Mutating a nanobody against thymidylate kinase

The target is thymidylate kinase from the Bacteroidota/Chlorobiota group, the enzyme that phosphorylates dTMP to dTDP. The nanobody's site is a beta strand with its flanking helices and loops.

Target sequence: MFISFEGIDFSGKTTQVQLLAKYLINKGFRVITLREPGGTEISEKIRQILLEPKNELTSITELFLFEAARSDVVRKVIKPNLEQGNVVICDRFWDSTIAYQGYGRQIPIDFIEKCNFFASDGLEPDITFLLDIDIEILKQRAKTNIFDRIESEGIEFLKRVANGFRVLAKQYNERILVIDGSNTIEDIHKKVVEIIENRLKGRDE

Starting nanobody: QVQLVESGGGLVQAGGSLRLSCAASGSISSANNIGWYRQAPGKQRELVAAITSFDVIAYADSVKGRFTLSRDNAKNTVYLQMNSLKPEDTAVYYCNVNTYGDYWGQGTQVTVSS

Folding the sequences together gives this model.
Amino acid sequence: MFISFEGIDFSGKTTQVQLLAKYLINKGFRVITLREPGGTEISEKIRQILLEPKNELTSITELFLFEAARSDVVRKVIKPNLEQGNVVICDRFWDSTIAYQGYGRQIPIDFIEKCNFFASDGLEPDITFLLDIDIEILKQRAKTNIFDRIESEGIEFLKRVANGFRVLAKQYNERILVIDGSNTIEDIHKKVVEIIENRLKGRDE
Amino acid sequence: QVQLVESGGGLVQAGGSLRLSCAASGSISSANNIGWYRQAPGKQRELVAAITSFDVIAYADSVKGRFTLSRDNAKNTVYLQMNSLKPEDTAVYYCNVNTYGDYWGQGTQVTVSS
């Protein structure tokens, strides 16, 4: 099972990945957790280039680096682990690229979709949890954190990204499940577990 | 490419303790998953404990509170401290590292006598 978590920066995705991974490991599943960009030696080097605040990247260079990192981790880690029957949980995947590079940077969406399919070798998440949270709450959380190059963008950029995620959730409503990110950590986790348990029961049938 | 060698297994009385070590021939700091598994005769291999790439440590319910998984990235070594051992913990214990491949050790026997 391939699971992704999506949302604006500081929406609590990392905490929810950790909680779900712990839950599934306790249930006896072999679980691989990843963050994009990252998850291979090459993808971690690409991450350093993408997130370094001092780097000046064109929008198209940024896109190609995200897609290159995705290409490497999909082929080396994600697909092999899924073929072994392992659960893979990814903190961001191809929906982030559409939201940030498409809606945020205003690169044509259809171009990014083609890049995503090629980079992912046709792999799609089985389920995506979108942590949807009010921009004002995210701004307050952001005041207490060190920013990477993309996180340093202004409010209008983040509004476009948030809109991009909401458009994706409407378009792919069977795969992308919206969760109210303003709920408590425990309540969000309970909802995530409930959904995953129902999906696992369906696979056993 | 990555070789794993387990050590620290042996015979111990119920209630006793053992510390398993797993030495890796290469870096484990970027591993996607690091874990210990065990297999009793005639049973399937089962997860004992794992560390994820997010540094989440999780344990099988049967060993929670008794076993502690840790790692030393500088020494490329993974440890399993096993306390309050029971006869049902008797098994071959395997170290596993998942990175850009899936690597297993040869196993170390743990036998807990009543």

Numbering is sequential along each chain, with no antibody scheme. At the start, the binder's CDR1 and CDR2 lie along target Val31 to Arg35, CDR2 also covers the helix bearing target Gln18, Lys22 and Ile25, and CDR3 reaches target Arg30. All structures and binding effects here are computed, not measured, and may be mistaken. Each mutant is made from the best nanobody so far, the parent.

1. The predicted effect of p.Thr52Glu, p.Phe54Val and p.Asp102Phe is affinity-reducing. In the parent, Thr52 rests on target Thr33, Phe54 reaches between strand and helix, and Asp102 forms a salt bridge with target Arg30. The mutant cannot be placed reliably, and either the lost ring or the lost charge pair could contribute.

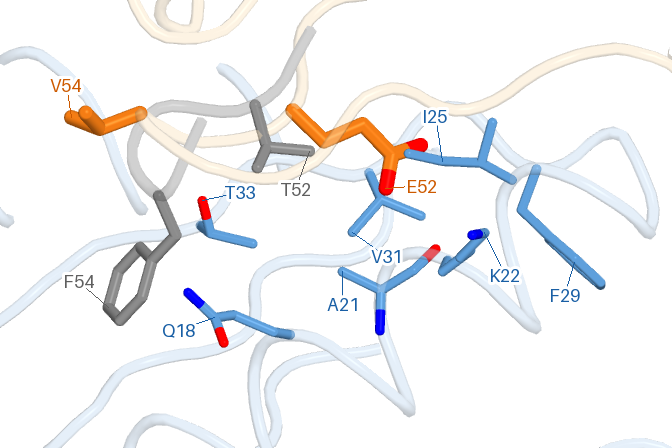
Binder p.Phe54Val and p.Thr52Glu are overlaid on the parent near target Gln18, Ile25 and Thr33, with old side chains gray, new ones orange and target residues blue. These views use one predicted model apiece and draw its polar contacts as dashes; the description keeps to bonds found in a majority of the models.

2. According to the prediction, p.Ala58Asp, p.Asn98Glu and p.Asp102Tyr make the binder worse at holding the target. Carboxylates replace neutral side chains that lay against target Ile25 and Ile32, and target Arg30 loses its acidic partner. Each seems costly, but there is no dependable pose to check.

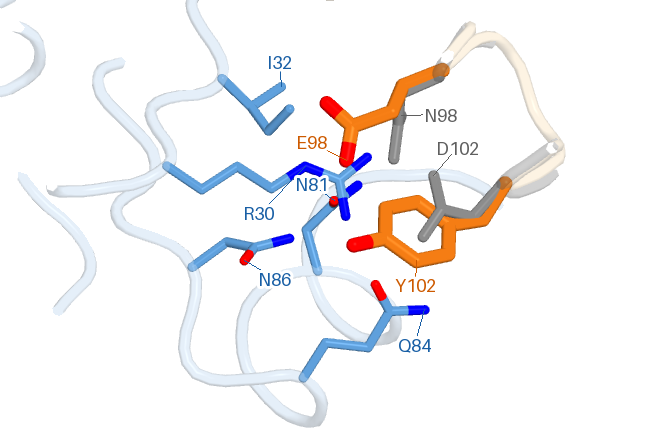
Binder p.Asp102Tyr and p.Asn98Glu are overlaid on the parent near target Arg30, Ile32 and Asn81.

3. Probably, p.Thr52Asn, p.Val56Tyr and p.Asn96Tyr leave the modelled binder holding less tightly. The parent's compact side chains meet target Thr33, Gln18, Lys22 and Arg30. The tyrosines may crowd those spots, though their placement is uncertain.

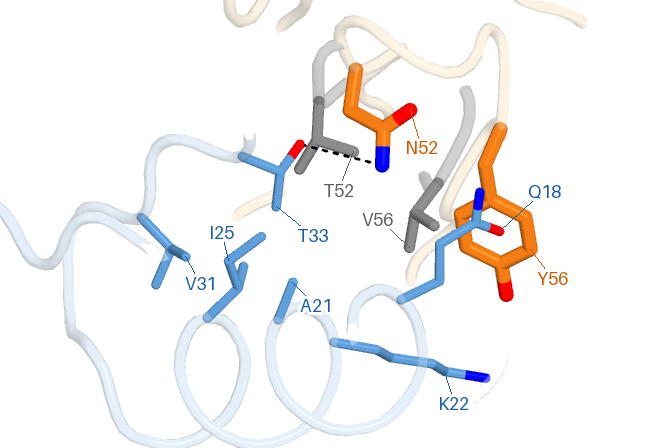
Binder p.Val56Tyr and p.Thr52Asn appear with target Gln18, Lys22 and Thr33.

4. With p.Ser53Arg, the predicted interaction is reinforced, and this mutant becomes the parent. Serine hydrogen-bonded to target Thr33. Arginine keeps the backbone bond and adds a salt bridge to target Glu44, which apparently outweighs the nearby positive charge of target Arg35. Binder Asn32 also gains a hydrogen bond to the backbone of target Gly39, while binder Tyr100 loses its bond to target Glu41.

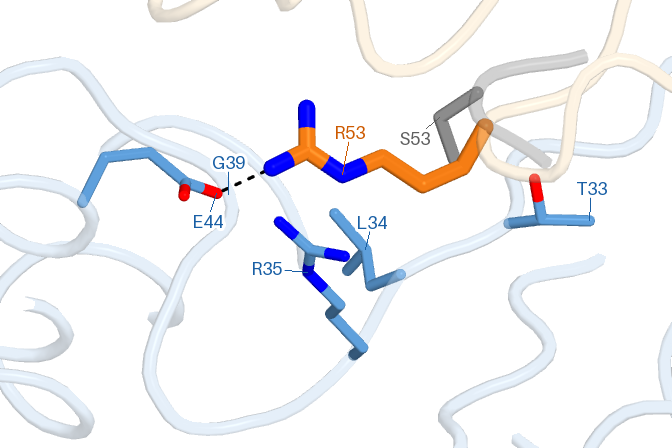
Binder p.Ser53Arg appears with target Thr33, Arg35 and Glu44.

5. For p.Arg53Lys, p.Phe54Arg and p.Asp102Leu, the computed effect is strongly affinity-reducing. No reliable complex emerges. Leucine cannot pair with target Arg30 as aspartate did, and the new arginine may be repelled by target Arg35, which phenylalanine touched.

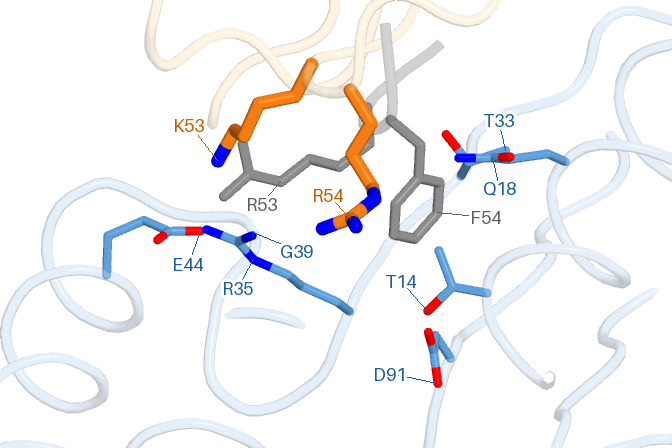
Binder p.Phe54Arg and p.Arg53Lys are overlaid on the parent near target Thr33, Arg35 and Glu44.

6. By the prediction, p.Asn32Val makes the binder far worse at holding the target. Asparagine lay against target Leu34 and Gly39, hydrogen-bonding to the glycine backbone. The mutant's pose is unresolved, but a branched, nonpolar side chain plausibly fits this polar spot poorly.

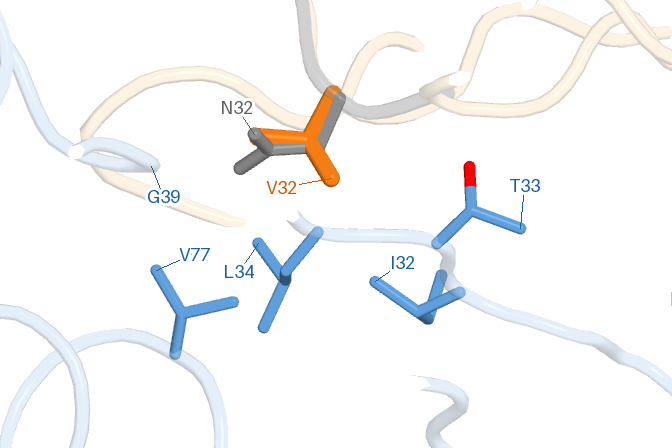
Binder p.Asn32Val is overlaid on the parent near target Ile32, Leu34 and Gly39.

7. The mutation p.Val56Trp is expected to leave the nanobody binding much less tightly. Valine sat on target Gln18 and Lys22, and tryptophan yields no convincing pose. The indole is probably too large for the space against the helix.

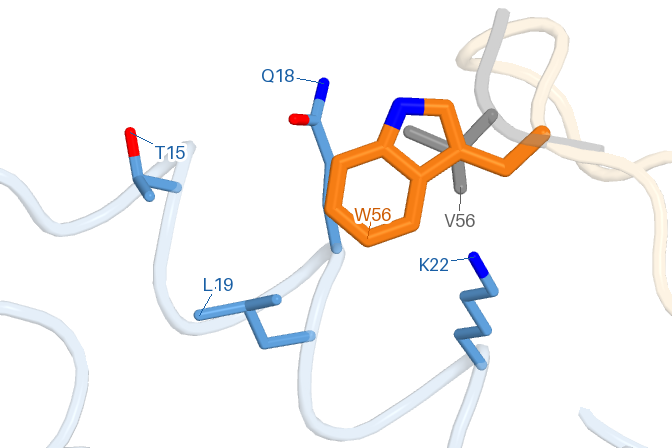
Binder p.Val56Trp appears with target Gln18, Leu19 and Lys22.

8. Due to p.Phe54Leu, p.Asn98Tyr and p.Tyr100Gly, the modelled interaction is greatly reinforced, and all three are carried forward. Leucine gives up phenylalanine's contacts with target Thr14, Val17 and Gln18 and settles along target Thr33, Leu34 and Arg35. Binder Asn98 touched only target Ile32, whereas tyrosine also lies on target Arg30 and hydrogen-bonds to target Asn81, Gln84 and Asn86. Binder position 100 trades contact with target Thr40 for a backbone hydrogen bond to target Gln84, and binder Asn32 shifts from target Gly39 to Ile32. This mutant alone cannot apportion the gain.

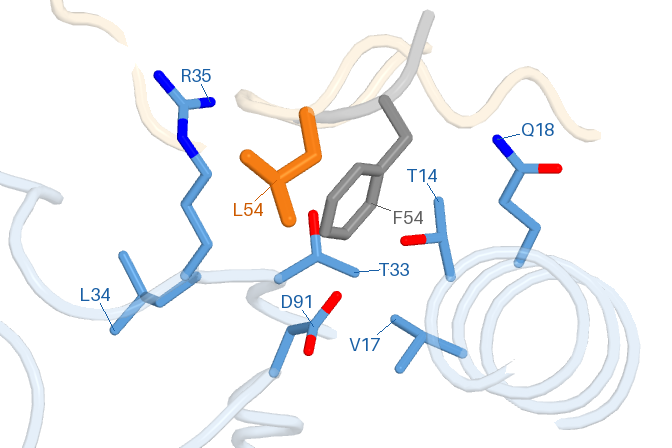
Binder p.Phe54Leu appears with target Gln18, Thr33, Leu34 and Arg35.

9. The prediction for p.Ala58Gly with p.Thr99Ser is affinity-enhancing, and both join the parent. Alanine rested on target Lys22 and Ile25, glycine only grazes the latter, and binder residue 99 has no steady contact in either form. Binder Leu47 now meets target Ile25 and Gly28, and binder Asn33 meets target Arg30, although hydrogen bonds from binder Leu54 to target Thr33 and from binder Tyr98 to target Asn81 disappear. The nanobody may reseat itself, but the contacts do not clearly explain the gain.

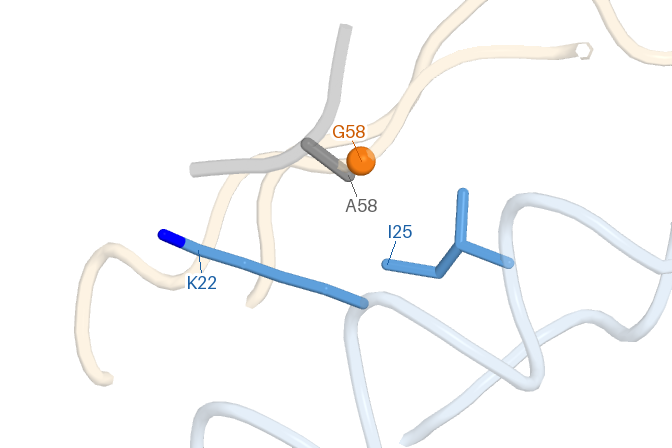
Binder p.Ala58Gly appears with target Lys22 and Ile25.

10. As computed, p.Asn33Leu, p.Gly58Lys and p.Tyr98Met make the binder much worse at holding the target. They remove the amide bonded to the backbone of target Val31 and the ring spanning target Arg30, Asn81 and Gln84, while adding bulk near target Ile25. The resulting pose is uncertain, and these costs cannot be separated.

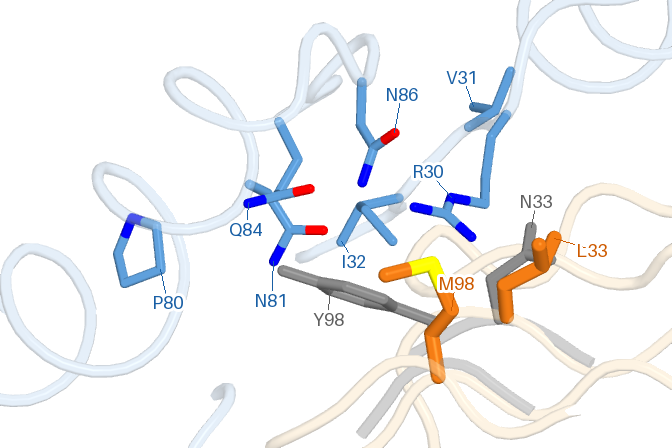
Binder p.Tyr98Met and p.Asn33Leu are overlaid on the parent near target Arg30, Val31 and Gln84.

11. Together, p.Ile57Leu and p.Tyr59Lys probably leave the modelled nanobody binding less tightly. Binder residue 57 still brushes target Lys22, and residue 59 keeps its backbone hydrogen bond to target Asn26. The cost may be indirect: despite new CDR1 contacts, binder Ala50 leaves target Ile25 and binder Asp61 loses its hydrogen bond to target Asn26.

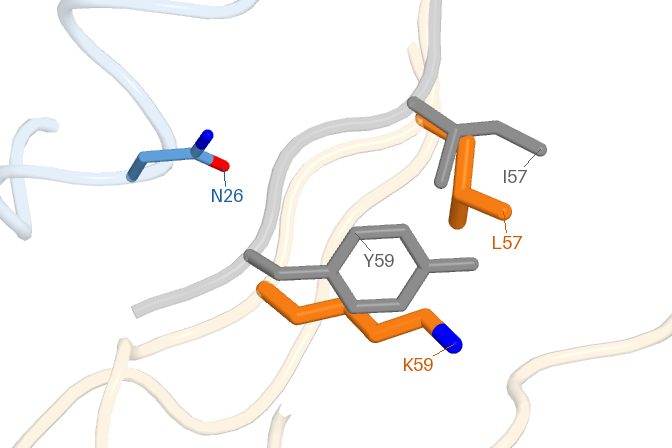
Binder p.Tyr59Lys and p.Ile57Leu appear with target Asn26.

12. With p.Leu54Lys, the predicted interaction is severely undermined. Leucine lay along target Thr33, Leu34 and Arg35, and the mutant finds no dependable pose. Placing a positive charge beside that arginine is a likely cause.

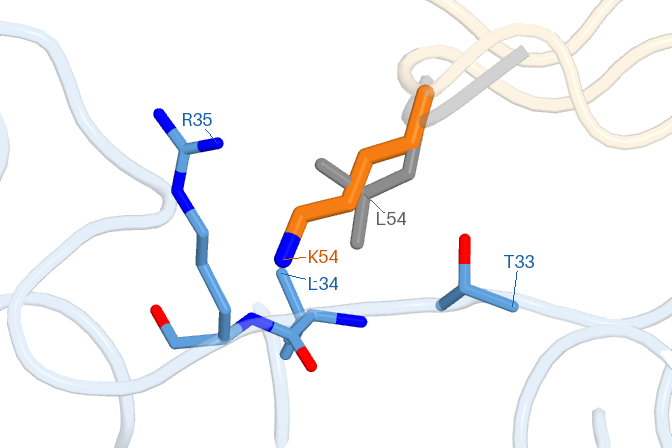
Binder p.Leu54Lys is overlaid on the parent near target Thr33, Leu34 and Arg35.

13. The computed effect of p.Asn32Leu and p.Asp102Tyr is sharply affinity-reducing. The parent's Asn32 touches target Ile32 and its Asp102 pairs with target Arg30, while the mutant's contacts are unresolved. Losing either polar side chain could be responsible.

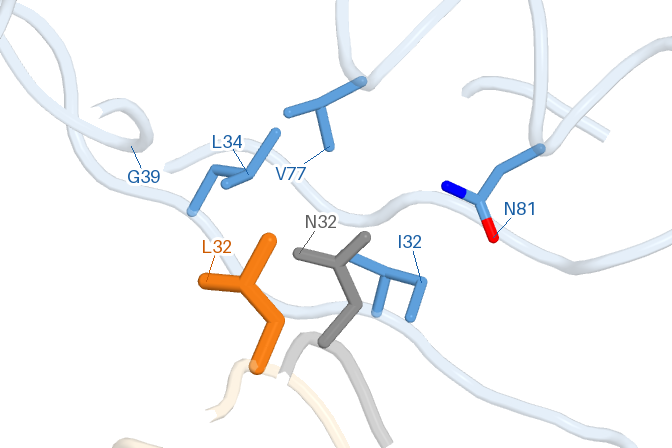
Binder p.Asn32Leu appears with target Ile32, Gly39 and Val77.

14. According to the prediction, p.Asn33Phe and p.Leu54Tyr make the binder far worse at holding the target. Phenylalanine cannot reproduce asparagine's hydrogen bond to target Val31, and tyrosine needs more room than leucine along target Thr33 to Arg35. Crowding is plausible, though no reliable pose confirms it.

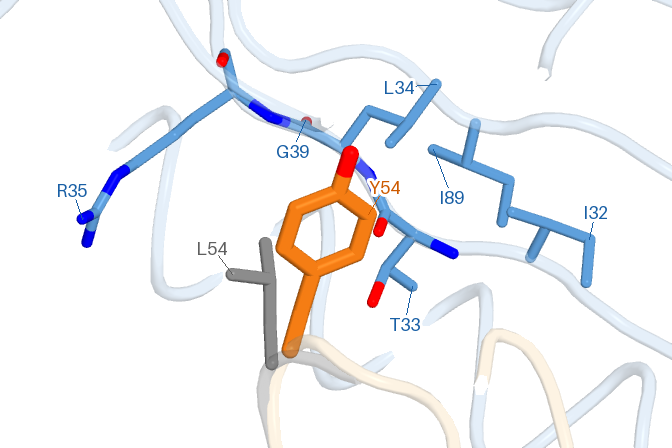
Binder p.Leu54Tyr is overlaid on the parent near target Thr33, Leu34 and Arg35.

15. The pair p.Thr52Tyr and p.Arg53Asn is expected to leave the nanobody binding far less tightly. Threonine hydrogen-bonded to target Thr33, and arginine in this parent reached the backbone of target Gly39. The mutant cannot be positioned with confidence; tyrosine may be too bulky, or asparagine too short.

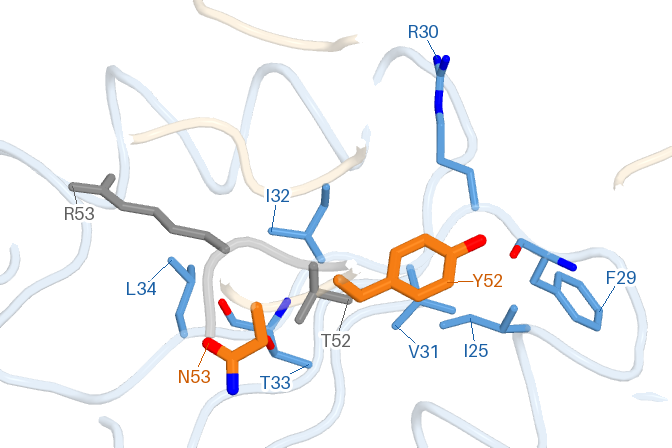
Binder p.Thr52Tyr and p.Arg53Asn are overlaid on the parent near target Ile25, Val31 and Thr33.

16. Due to the reversion p.Leu54Phe, the modelled interaction is greatly undermined. Both side chains touch target Thr33, Leu34 and Arg35, so those contacts do not explain it. Nearby, binder Arg53 exchanges its hydrogen bond to target Gly39 for contact with target Glu44, and binder Val56 leaves target Ala21, suggesting that the ring displaces CDR2. This isolates a preference for leucine, at least in the present parent.

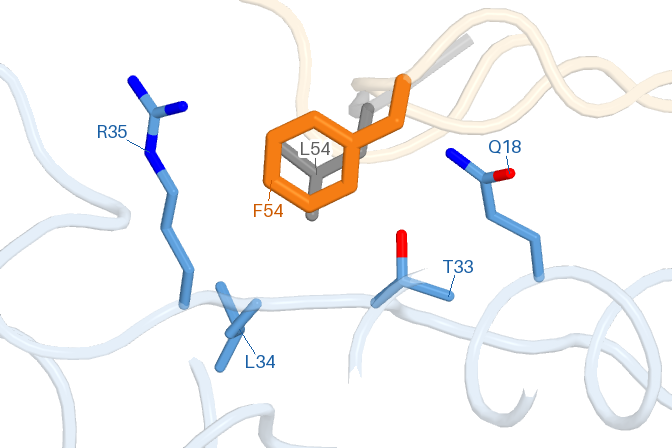
Binder p.Leu54Phe appears with target Gln18, Thr33, Leu34 and Arg35.

The best design is mutant 9, carrying p.Ser53Arg, p.Phe54Leu, p.Ala58Gly, p.Asn98Tyr, p.Thr99Ser and p.Tyr100Gly. Its interface is confidently modelled, and its predicted binding is far better than the starting nanobody's.

Final nanobody: QVQLVESGGGLVQAGGSLRLSCAASGSISSANNIGWYRQAPGKQRELVAAITRLDVIGYADSVKGRFTLSRDNAKNTVYLQMNSLKPEDTAVYYCNVYSGGDYWGQGTQVTVSS

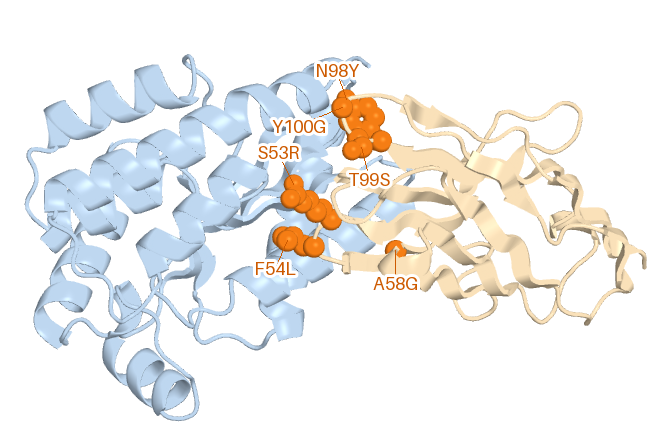
The final complex shows the target in pale blue and the binder in pale orange, with side chains that differ from the start as orange spheres.

The predictions favor a binder that fits closely along the target strand, with Leu54 on target Thr33 to Arg35, a long, basic Arg53 reaching toward target Gly39, and compact polar residues at 32, 33 and 52. Against the target helix they favor modest side chains, such as binder Val56 and Gly58. Around target Arg30 they favor the binder's acidic Asp102, polar Asn96 and aromatic Tyr98, whose side chain extends to target Asn81 and Gln84. Only binder positions 32, 53, 54 and 56 are tested singly, so the other preferences are less certain. The clearest things to avoid are valine at 32, lysine or phenylalanine at 54, and tryptophan at 56.